Sequential changes to a nanobody against Vibrio acylphosphatase

The target is acylphosphatase from Vibrio, possibly a single domain of the protein.

Target sequence: MMPKGMKFKICGKVQGVGFRYHTAYFALSIGLTGYAKNLVEGDVEVVAFGTDTQLVQMAEFLVKGPRGSRVDGVVKEEIVDTAKRYNGFNIL

Starting nanobody, the first template, numbered sequentially along the chain: QVQLQESGGGLVQAGGSLRLSCAVSGSTFIAEIMGWYRQAPGKQREFVASIEIDGSADYRDSVKGRFTISRDNAKNTVYLQMNSLKPEDTAVYYCNAMIIIDLRTGLLRLYWGQGTQVTVSS

Modelled complex:
């Protein structure tokens, strides 16, 4: 069974406030792989791969938002690309 | 090869204090975030505190006001000052550090120490 992937789009005050680094820290601490990427419009895209439980934990983390950020919305979408694997967590 | 080395654990009476240290070696980069987790027997490892490269810190609610995390970037070292210790703080304390290992790709890795035992007797 391949790990499940989830894509999140986070809007709010989420760029330039350490959001991607805190997200990476949380993701790595619970065993997720993937990336956090600043988008041109000011949102952050997070892609994470792991178990259902780990992905629920990530969703909860993103809704709350780490210190210094203000999360106004989170949209999530399941990724079905089972061939794509990440060797850790990237900041893009 | 990146290694984390913890020190400062031990046995202390309730109400006492300990200071934990954890040094990162083998990296040319300063850790982006360093932190402390703890694990008591039969329980999951839980977050205690973390600190960003600029000194901004977060804490588990149950330790706010009693524990202080700090870091020395020149030494790539994180500290945890633990005051007003309670028996429920008894656990193995693990440090960790998130380090960028490839600037081109933005790849981050999280490294863990071996842990240091903290025992708070009543």
């Amino acid at each position: 069974m391949m790990p499940k992937g989830m894509k999140f789009k986070i809007c709010g005050k989420v760029q330039g406030v350490g959001f991607r680094y805190h997200t990476a820290y949380f993701a790595l601490s619970i065993g997720l792989t993937g990336y956090a990427k600043n988008l041109v419009e000011g949102d952050v895209e997070v892609v994470a791969f792991g178990t259902d439980t780990q992905l629920v934990q990530m969703a909860e983390f993103l809704v709350k938002g780490p210190r210094g950020s203000r999360v106004d919305g989170v949209v999530k979408e399941e990724i079905v690309d089972t061939a794509k694997r990440y060797n850790g967590f990237n900041i893009l | 090869q990146v290694q984390l080395q913890e020190s400062g654990g031990g046995l202390v009476q309730a109400g006492g204090s300990l200071r934990l240290s954890c040094a990162v070696s083998g990296s040319t980069f300063i850790a982006e975030i360093m932190g402390w987790y703890r694990q008591a027997p039969g329980k999951q490892r839980e977050f205690v505190a973390s600190i960003e490269i600029d000194g901004s810190a977060d804490y588990r609610d149950s330790v706010k006001g009693r524990f202080t995390i700090s870091r020395d970037n020149a030494k790539n070292t994180v500290y945890l000052q633990m005051n007003s210790l309670k028996p429920e703080d008894t656990a193995v304390y693990y440090c960790n550090a998130m380090i960028i290992i490839d600037l081109r790709t933005g790849l981050l890795r999280l490294y863990w120490g071996q842990g240091t035992q903290v025992t708070v007797s009543s």

All structures and binding outcomes described here are computed predictions; none has been measured.

1. The first design carries the change N96V in CDR3. The predicted binding verdict for N96V in the binder is much worsened. In the template, binder N96 hydrogen-bonds to Y25 on a target helix and also packs against it. V96 keeps the packing but loses the hydrogen bond, and the hydrogen bond from binder Y37, a framework residue, to target S29 disappears as well. A likely reason is that valine's side chain is nonpolar and cannot replace the polar contact asparagine makes with Y25. The starting sequence remains the template.

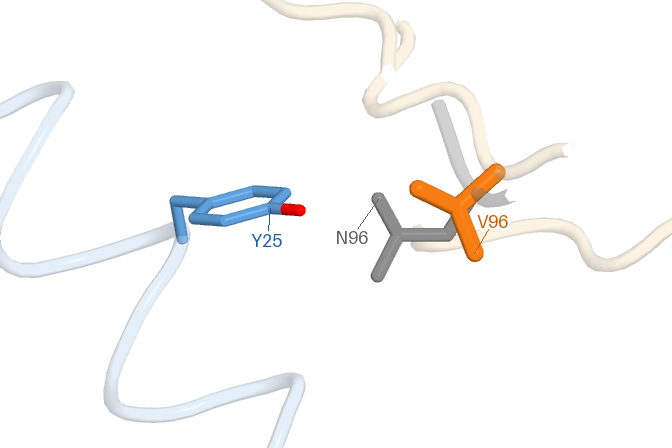
Close-up of N96V, with the old side chain in gray, the new one in orange and target residue Y25 in blue. Each close-up shows one of several predicted models, with close polar atoms joined by dashes; the text counts only contacts that most of the models share.

2. The next design makes the change E52D in CDR2. For E52D against the template, the predicted binding advantage goes to the variant. Binder E52 packs on target H22, hydrogen-bonds to it, and forms a salt bridge with R67 in a target loop. D52 comes only just within reach of H22, and the salt bridge is gone. Aspartate keeps the negative charge on a side chain one carbon shorter, but the contacts do not explain the gain, since the model shows fewer of them. The change is carried forward, and the template now contains D52.

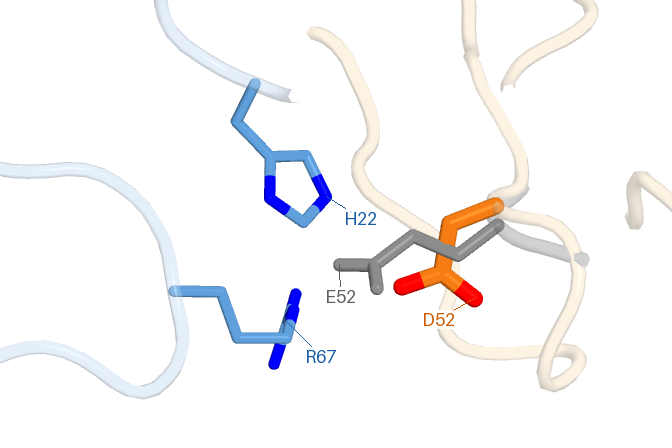
Close-up of E52D, with target residues H22 and R67.

3. This design combines S50G in CDR2 with L107R in CDR3. The predicted affinity annotation for S50G/L107R is a decline from the template. Binder S50 packs on target Y25, while L107 packs on G88 and N90 at the edge of the target. In the variant, G50 lies only marginally close to Y21 and I91, and R107 settles against nothing on the target. The binder also adopts a different pose, so the contacts cannot be compared one for one. Exchanging a nonpolar leucine for a charged arginine may contribute, but the two changes were made together and neither can be blamed alone. The template keeps S50 and L107.

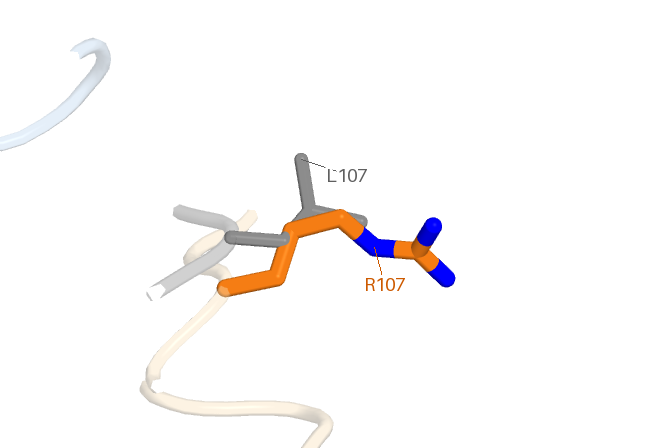
Close-up of L107R, with the old binder laid onto the new pose and no target residue close enough to be drawn.

4. Here the change is R109Y, also in CDR3. The predicted binding verdict for R109Y in the binder is steady. Binder R109 makes only marginal contact with target L28 and N87, whereas Y109 packs on N87 and G88. The larger contact brings no predicted gain, which suggests that this position contributes little with either side chain. The template keeps R109.

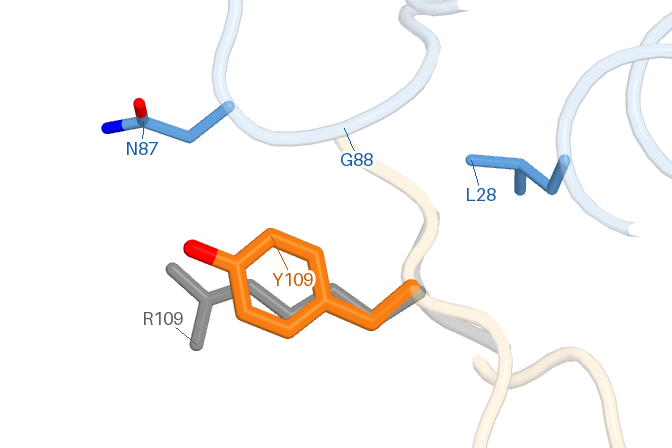
Close-up of R109Y, with target residues L28, N87 and G88.

5. This design pairs I33H in CDR1 with D58Y in CDR2. For I33H/D58Y against the template, the predicted binding advantage lies heavily with the template. There, binder I33 packs on target H22 and Y25, and D58 packs on R67 and forms a salt bridge with it. The variant's placement on the target is too uncertain for its new contacts to be read. The pair exchanges a nonpolar side chain for a polar one and removes a negative charge that faces R67; either could plausibly hurt, but this design does not separate them. The template is unchanged.

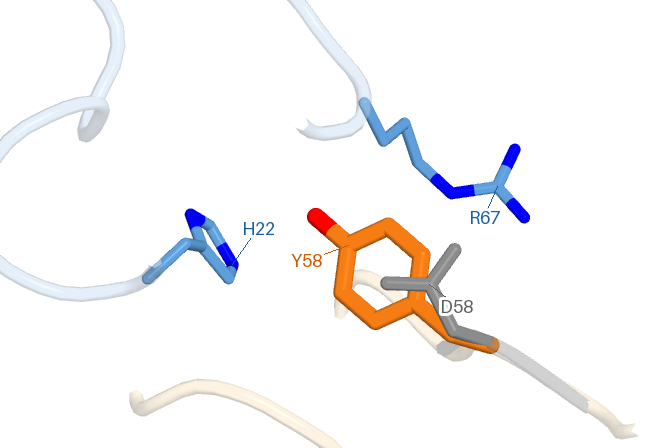
Close-up of D58Y, with the variant laid onto the earlier design's pose and target residues H22 and R67.

6. The change D58E alters the same CDR2 position by itself. The predicted affinity annotation for D58E is no departure from the template. Binder D58 both packs on target R67 and forms a salt bridge with it; E58 still packs on R67, but the salt bridge is no longer seen. Glutamate retains the negative charge, which may be why the longer side chain is tolerated. The template keeps D58.

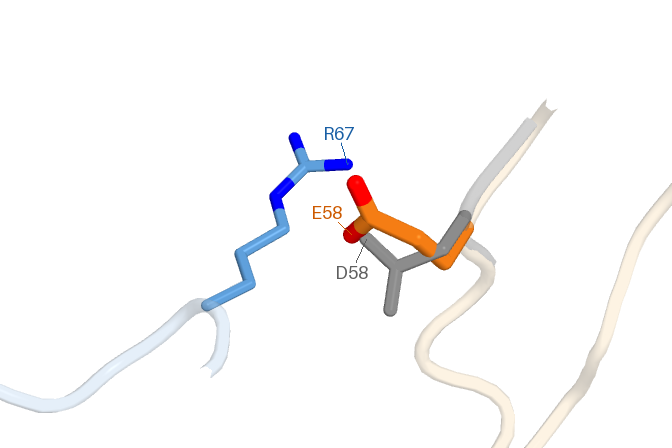
Close-up of D58E, with target residue R67.

7. In CDR1, this design makes the change I33V. The predicted binding verdict for I33V in the binder is worsened. Binder I33 packs on target H22 and Y25, while V33 packs on Y25 alone. Valine is just as nonpolar but one carbon smaller, so the probable cost is lost contact area at H22. The template keeps I33.

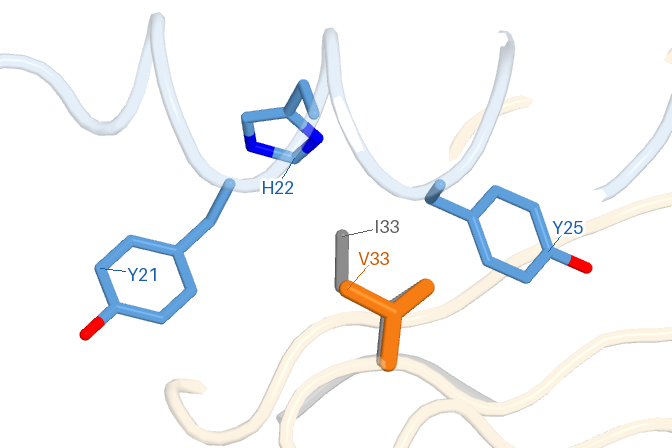
Close-up of I33V, with target residues Y21, H22 and Y25.

8. This design joins S56T in CDR2 to L107G in CDR3. For S56T/L107G against the template, the predicted binding advantage goes to the template. Binder S56 sits at the fringe of target R67, and T56 makes no lasting contact at all. L107 packs on target G88 and N90, but G107 only skims F89 and N90. The hydrogen bond from the backbone of binder T105 to N90 is lost too. Glycine has no side chain with which to replace leucine's packing, which is a plausible cause, though S56T is not tested separately. The template retains S56 and L107.

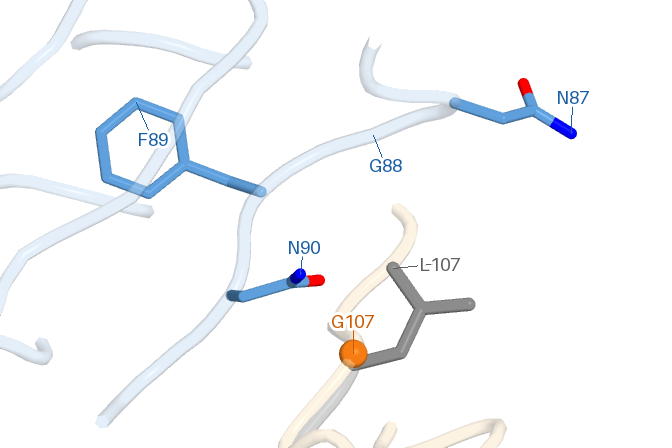
Close-up of L107G, with target residues N87, G88, F89 and N90.

9. The change in this design is G35Y, at the end of CDR1. The predicted affinity annotation for G35Y is a decline from the template. Binder G35 lies at the margin of target Y25, and Y35 packs firmly on it. Y37 gains a hydrogen bond to Y25, and D52 gains one to H22. Against this, I33 and S50 both lose their packing on Y25, and the backbone hydrogen bond from A57 to R67 disappears. The bulky tyrosine probably takes space on Y25 that its neighbors had been using. The template keeps G35.

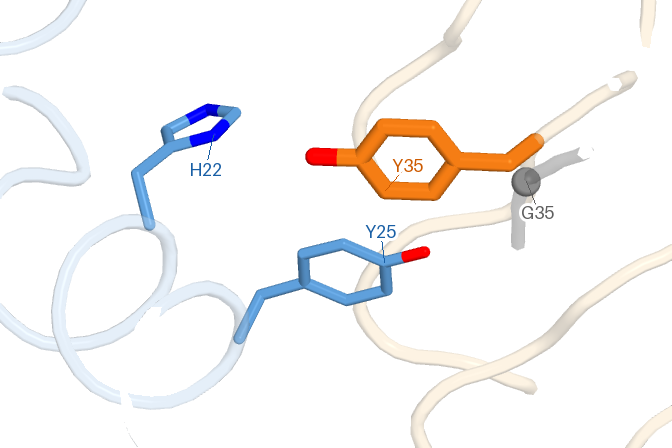
Close-up of G35Y, with target residues H22 and Y25.

10. This design combines I33E in CDR1 with D58Y in CDR2. The predicted binding verdict for I33E/D58Y in the binder is much worsened. In the template, I33 offers a nonpolar surface to target H22 and Y25, and D58 offers a negative charge to R67. The model does not place the variant reliably, so the contacts of E33 and Y58 remain unknown. Putting a charge where isoleucine packs is a plausible liability, but D58Y is present as well, and the effect cannot be assigned to either change. The template stands.

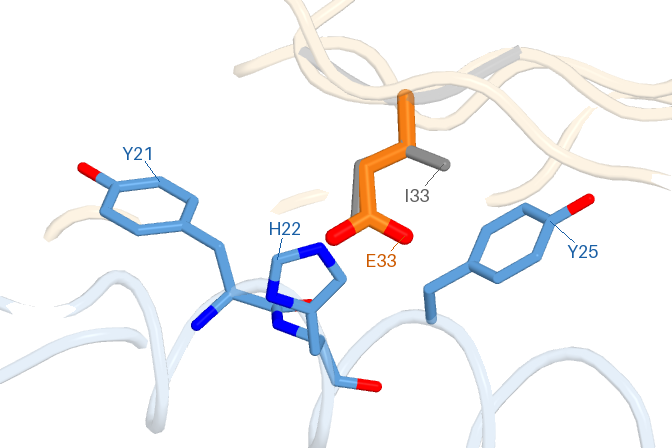
Close-up of I33E, with the variant laid onto the earlier design's pose and target residues Y21, H22 and Y25.

11. Two CDR3 changes, G106A and L110N, are made together here. For G106A/L110N against the template, the predicted binding advantage lies heavily with the template. Binder G106 forms a backbone-to-backbone hydrogen bond with I91 on a target strand, and L110 packs on Y25, L28 and S29. In the variant the pose shifts, neither A106 nor N110 holds a contact with the target, and the backbone hydrogen bond from A57 to R67 is lost. Polar asparagine is a poor substitute for leucine beside Y25 and L28, which may account for part of the fall; the share due to G106A is unknown. The template keeps both residues.

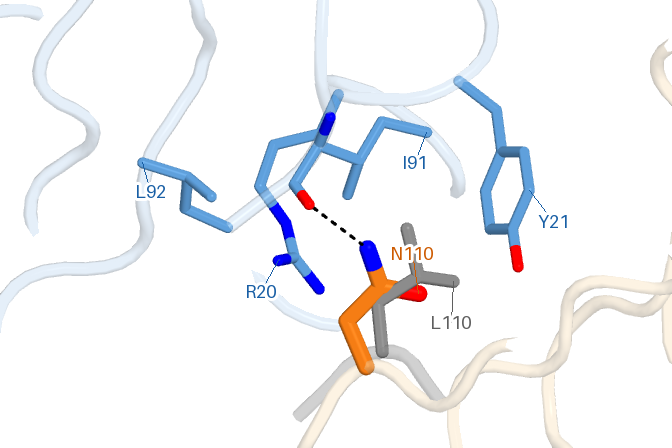
Close-up of L110N, with the old binder laid onto the new pose and target residues R20, Y21, I91 and L92.

12. This design carries M98V and L107F, both in CDR3. The predicted affinity annotation for M98V/L107F is a steep decline from the template. Binder M98 packs on target Y21, A24, Y25 and L28, but V98 reaches only Y25. F107 packs on N87 and G88, where L107 had packed on G88 and N90. New contacts also appear: D52 hydrogen-bonds to H22, N96 hydrogen-bonds to S29, and W112 packs on S29. These do not offset the fall. The smaller valine leaves much of the helix surface uncovered, a likely contributor, although L107F may matter too. The template keeps M98 and L107.

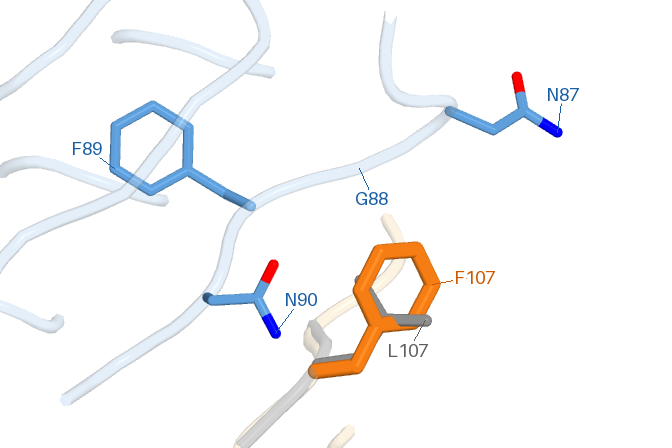
Close-up of L107F, with target residues N87, G88, F89 and N90.

13. The change M98F is made alone at the same CDR3 position. The predicted binding verdict for M98F in the binder is much worsened. Binder M98 packs across Y21, A24, Y25 and L28 on the target, but the variant's pose is too doubtful to show what F98 would touch. Phenylalanine is nonpolar like methionine, so its rigid, bulky ring may be the difficulty. The template keeps M98.

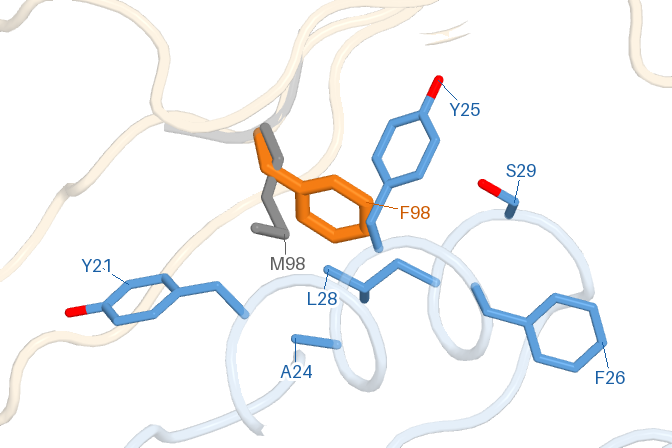
Close-up of M98F, with the variant laid onto the earlier design's pose and target residues Y21, A24, Y25, F26, L28 and S29.

14. This design makes the change N96W in CDR3. For N96W against the template, the predicted binding advantage lies heavily with the template. Binder N96 packs on target Y25 and hydrogen-bonds to it; the model gives no dependable placement for the variant, so W96 has no contacts to compare. Tryptophan is far larger than asparagine and may simply not fit here. The template keeps N96.

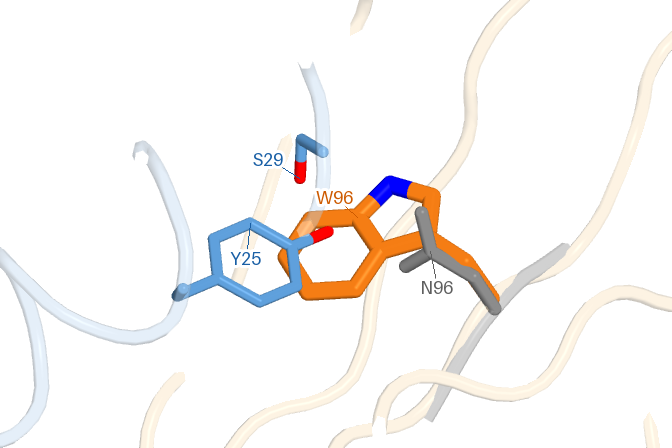
Close-up of N96W, with the variant laid onto the earlier design's pose and target residues Y25 and S29.

15. Here E32D in CDR1 is combined with N96R in CDR3. The predicted affinity annotation for E32D/N96R is a steep decline from the template. In the template, E32 packs on target Y21, and N96 packs on Y25 and hydrogen-bonds to it. The variant's pose is again unreliable, so the fate of these contacts is unknown. Arginine brings both size and positive charge to position 96, a plausible source of trouble, but E32D is not isolated. The template keeps E32 and N96.

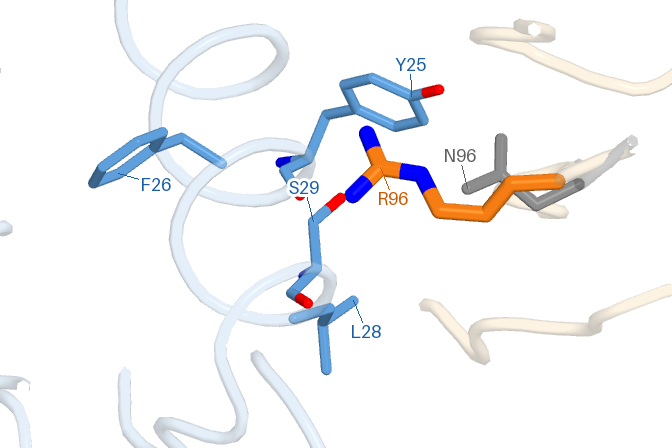
Close-up of N96R, with the variant laid onto the earlier design's pose and target residues Y25, F26, L28 and S29.

16. This design joins M98L and L108V, both in CDR3. The predicted binding verdict for M98L/L108V in the binder is improved. L98 still packs on target Y21, A24 and Y25, giving up only L28. V108 keeps the backbone-to-backbone hydrogen bond with F89 and packs on F89 and I91, where L108 had packed on Y21 and I91. Binder I100 now packs on Y21. Both replacements remain nonpolar, which suits these surroundings, but the gain belongs to the pair and cannot be divided. Both changes are carried forward.

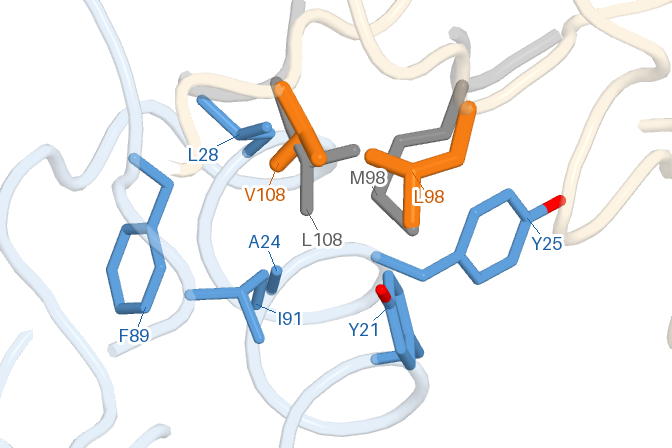
Close-up of L108V and M98L, with target residues Y21, A24, Y25, L28, F89 and I91.

The best design overall is therefore the starting nanobody with E52D/M98L/L108V. It is predicted to bind far better than the start, and its modelled interface is confident.

Final nanobody sequence: QVQLQESGGGLVQAGGSLRLSCAVSGSTFIAEIMGWYRQAPGKQREFVASIDIDGSADYRDSVKGRFTISRDNAKNTVYLQMNSLKPEDTAVYYCNALIIIDLRTGLVRLYWGQGTQVTVSS

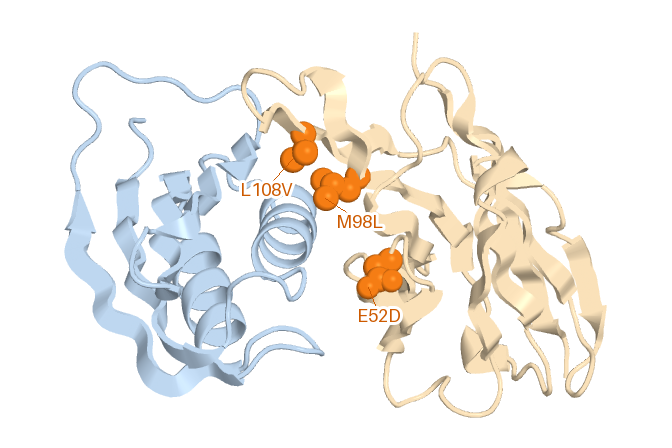
The whole final complex, with the target in pale blue, the binder in pale orange and the side chains that differ from the start as orange spheres.

What the predictions favor is a binder that covers the target helix around Y21, Y25 and L28 with nonpolar side chains of the right size, and pairs its CDR3 backbone with the strand at F89 to I91. Position 96 calls for asparagine, which both packs on Y25 and hydrogen-bonds to it: valine and tryptophan each fail alone, and arginine fails alongside E32D. Position 98 calls for a flexible aliphatic side chain. Methionine serves, and leucine does so together with L108V; phenylalanine is strongly disfavored, and valine falls short in a pair. Position 33 favors isoleucine over the smaller valine, and its polar or charged replacements fail, though only alongside D58Y.

At the edge, leucine at 107 is the safest choice, since arginine, glycine and phenylalanine all appear in weaker designs, each with a second change. G106 and L110 are also best kept, although they were only changed together. Near H22 and R67, aspartate is preferred at 52, and either acidic residue is accepted at 58; a visible salt bridge to R67 does not by itself forecast a better design. Position 109 tolerates arginine or tyrosine, while position 35 should stay glycine. Above all, the predictions advise against bulk at 35, 96 or 98, and against judging a design by its number of contacts.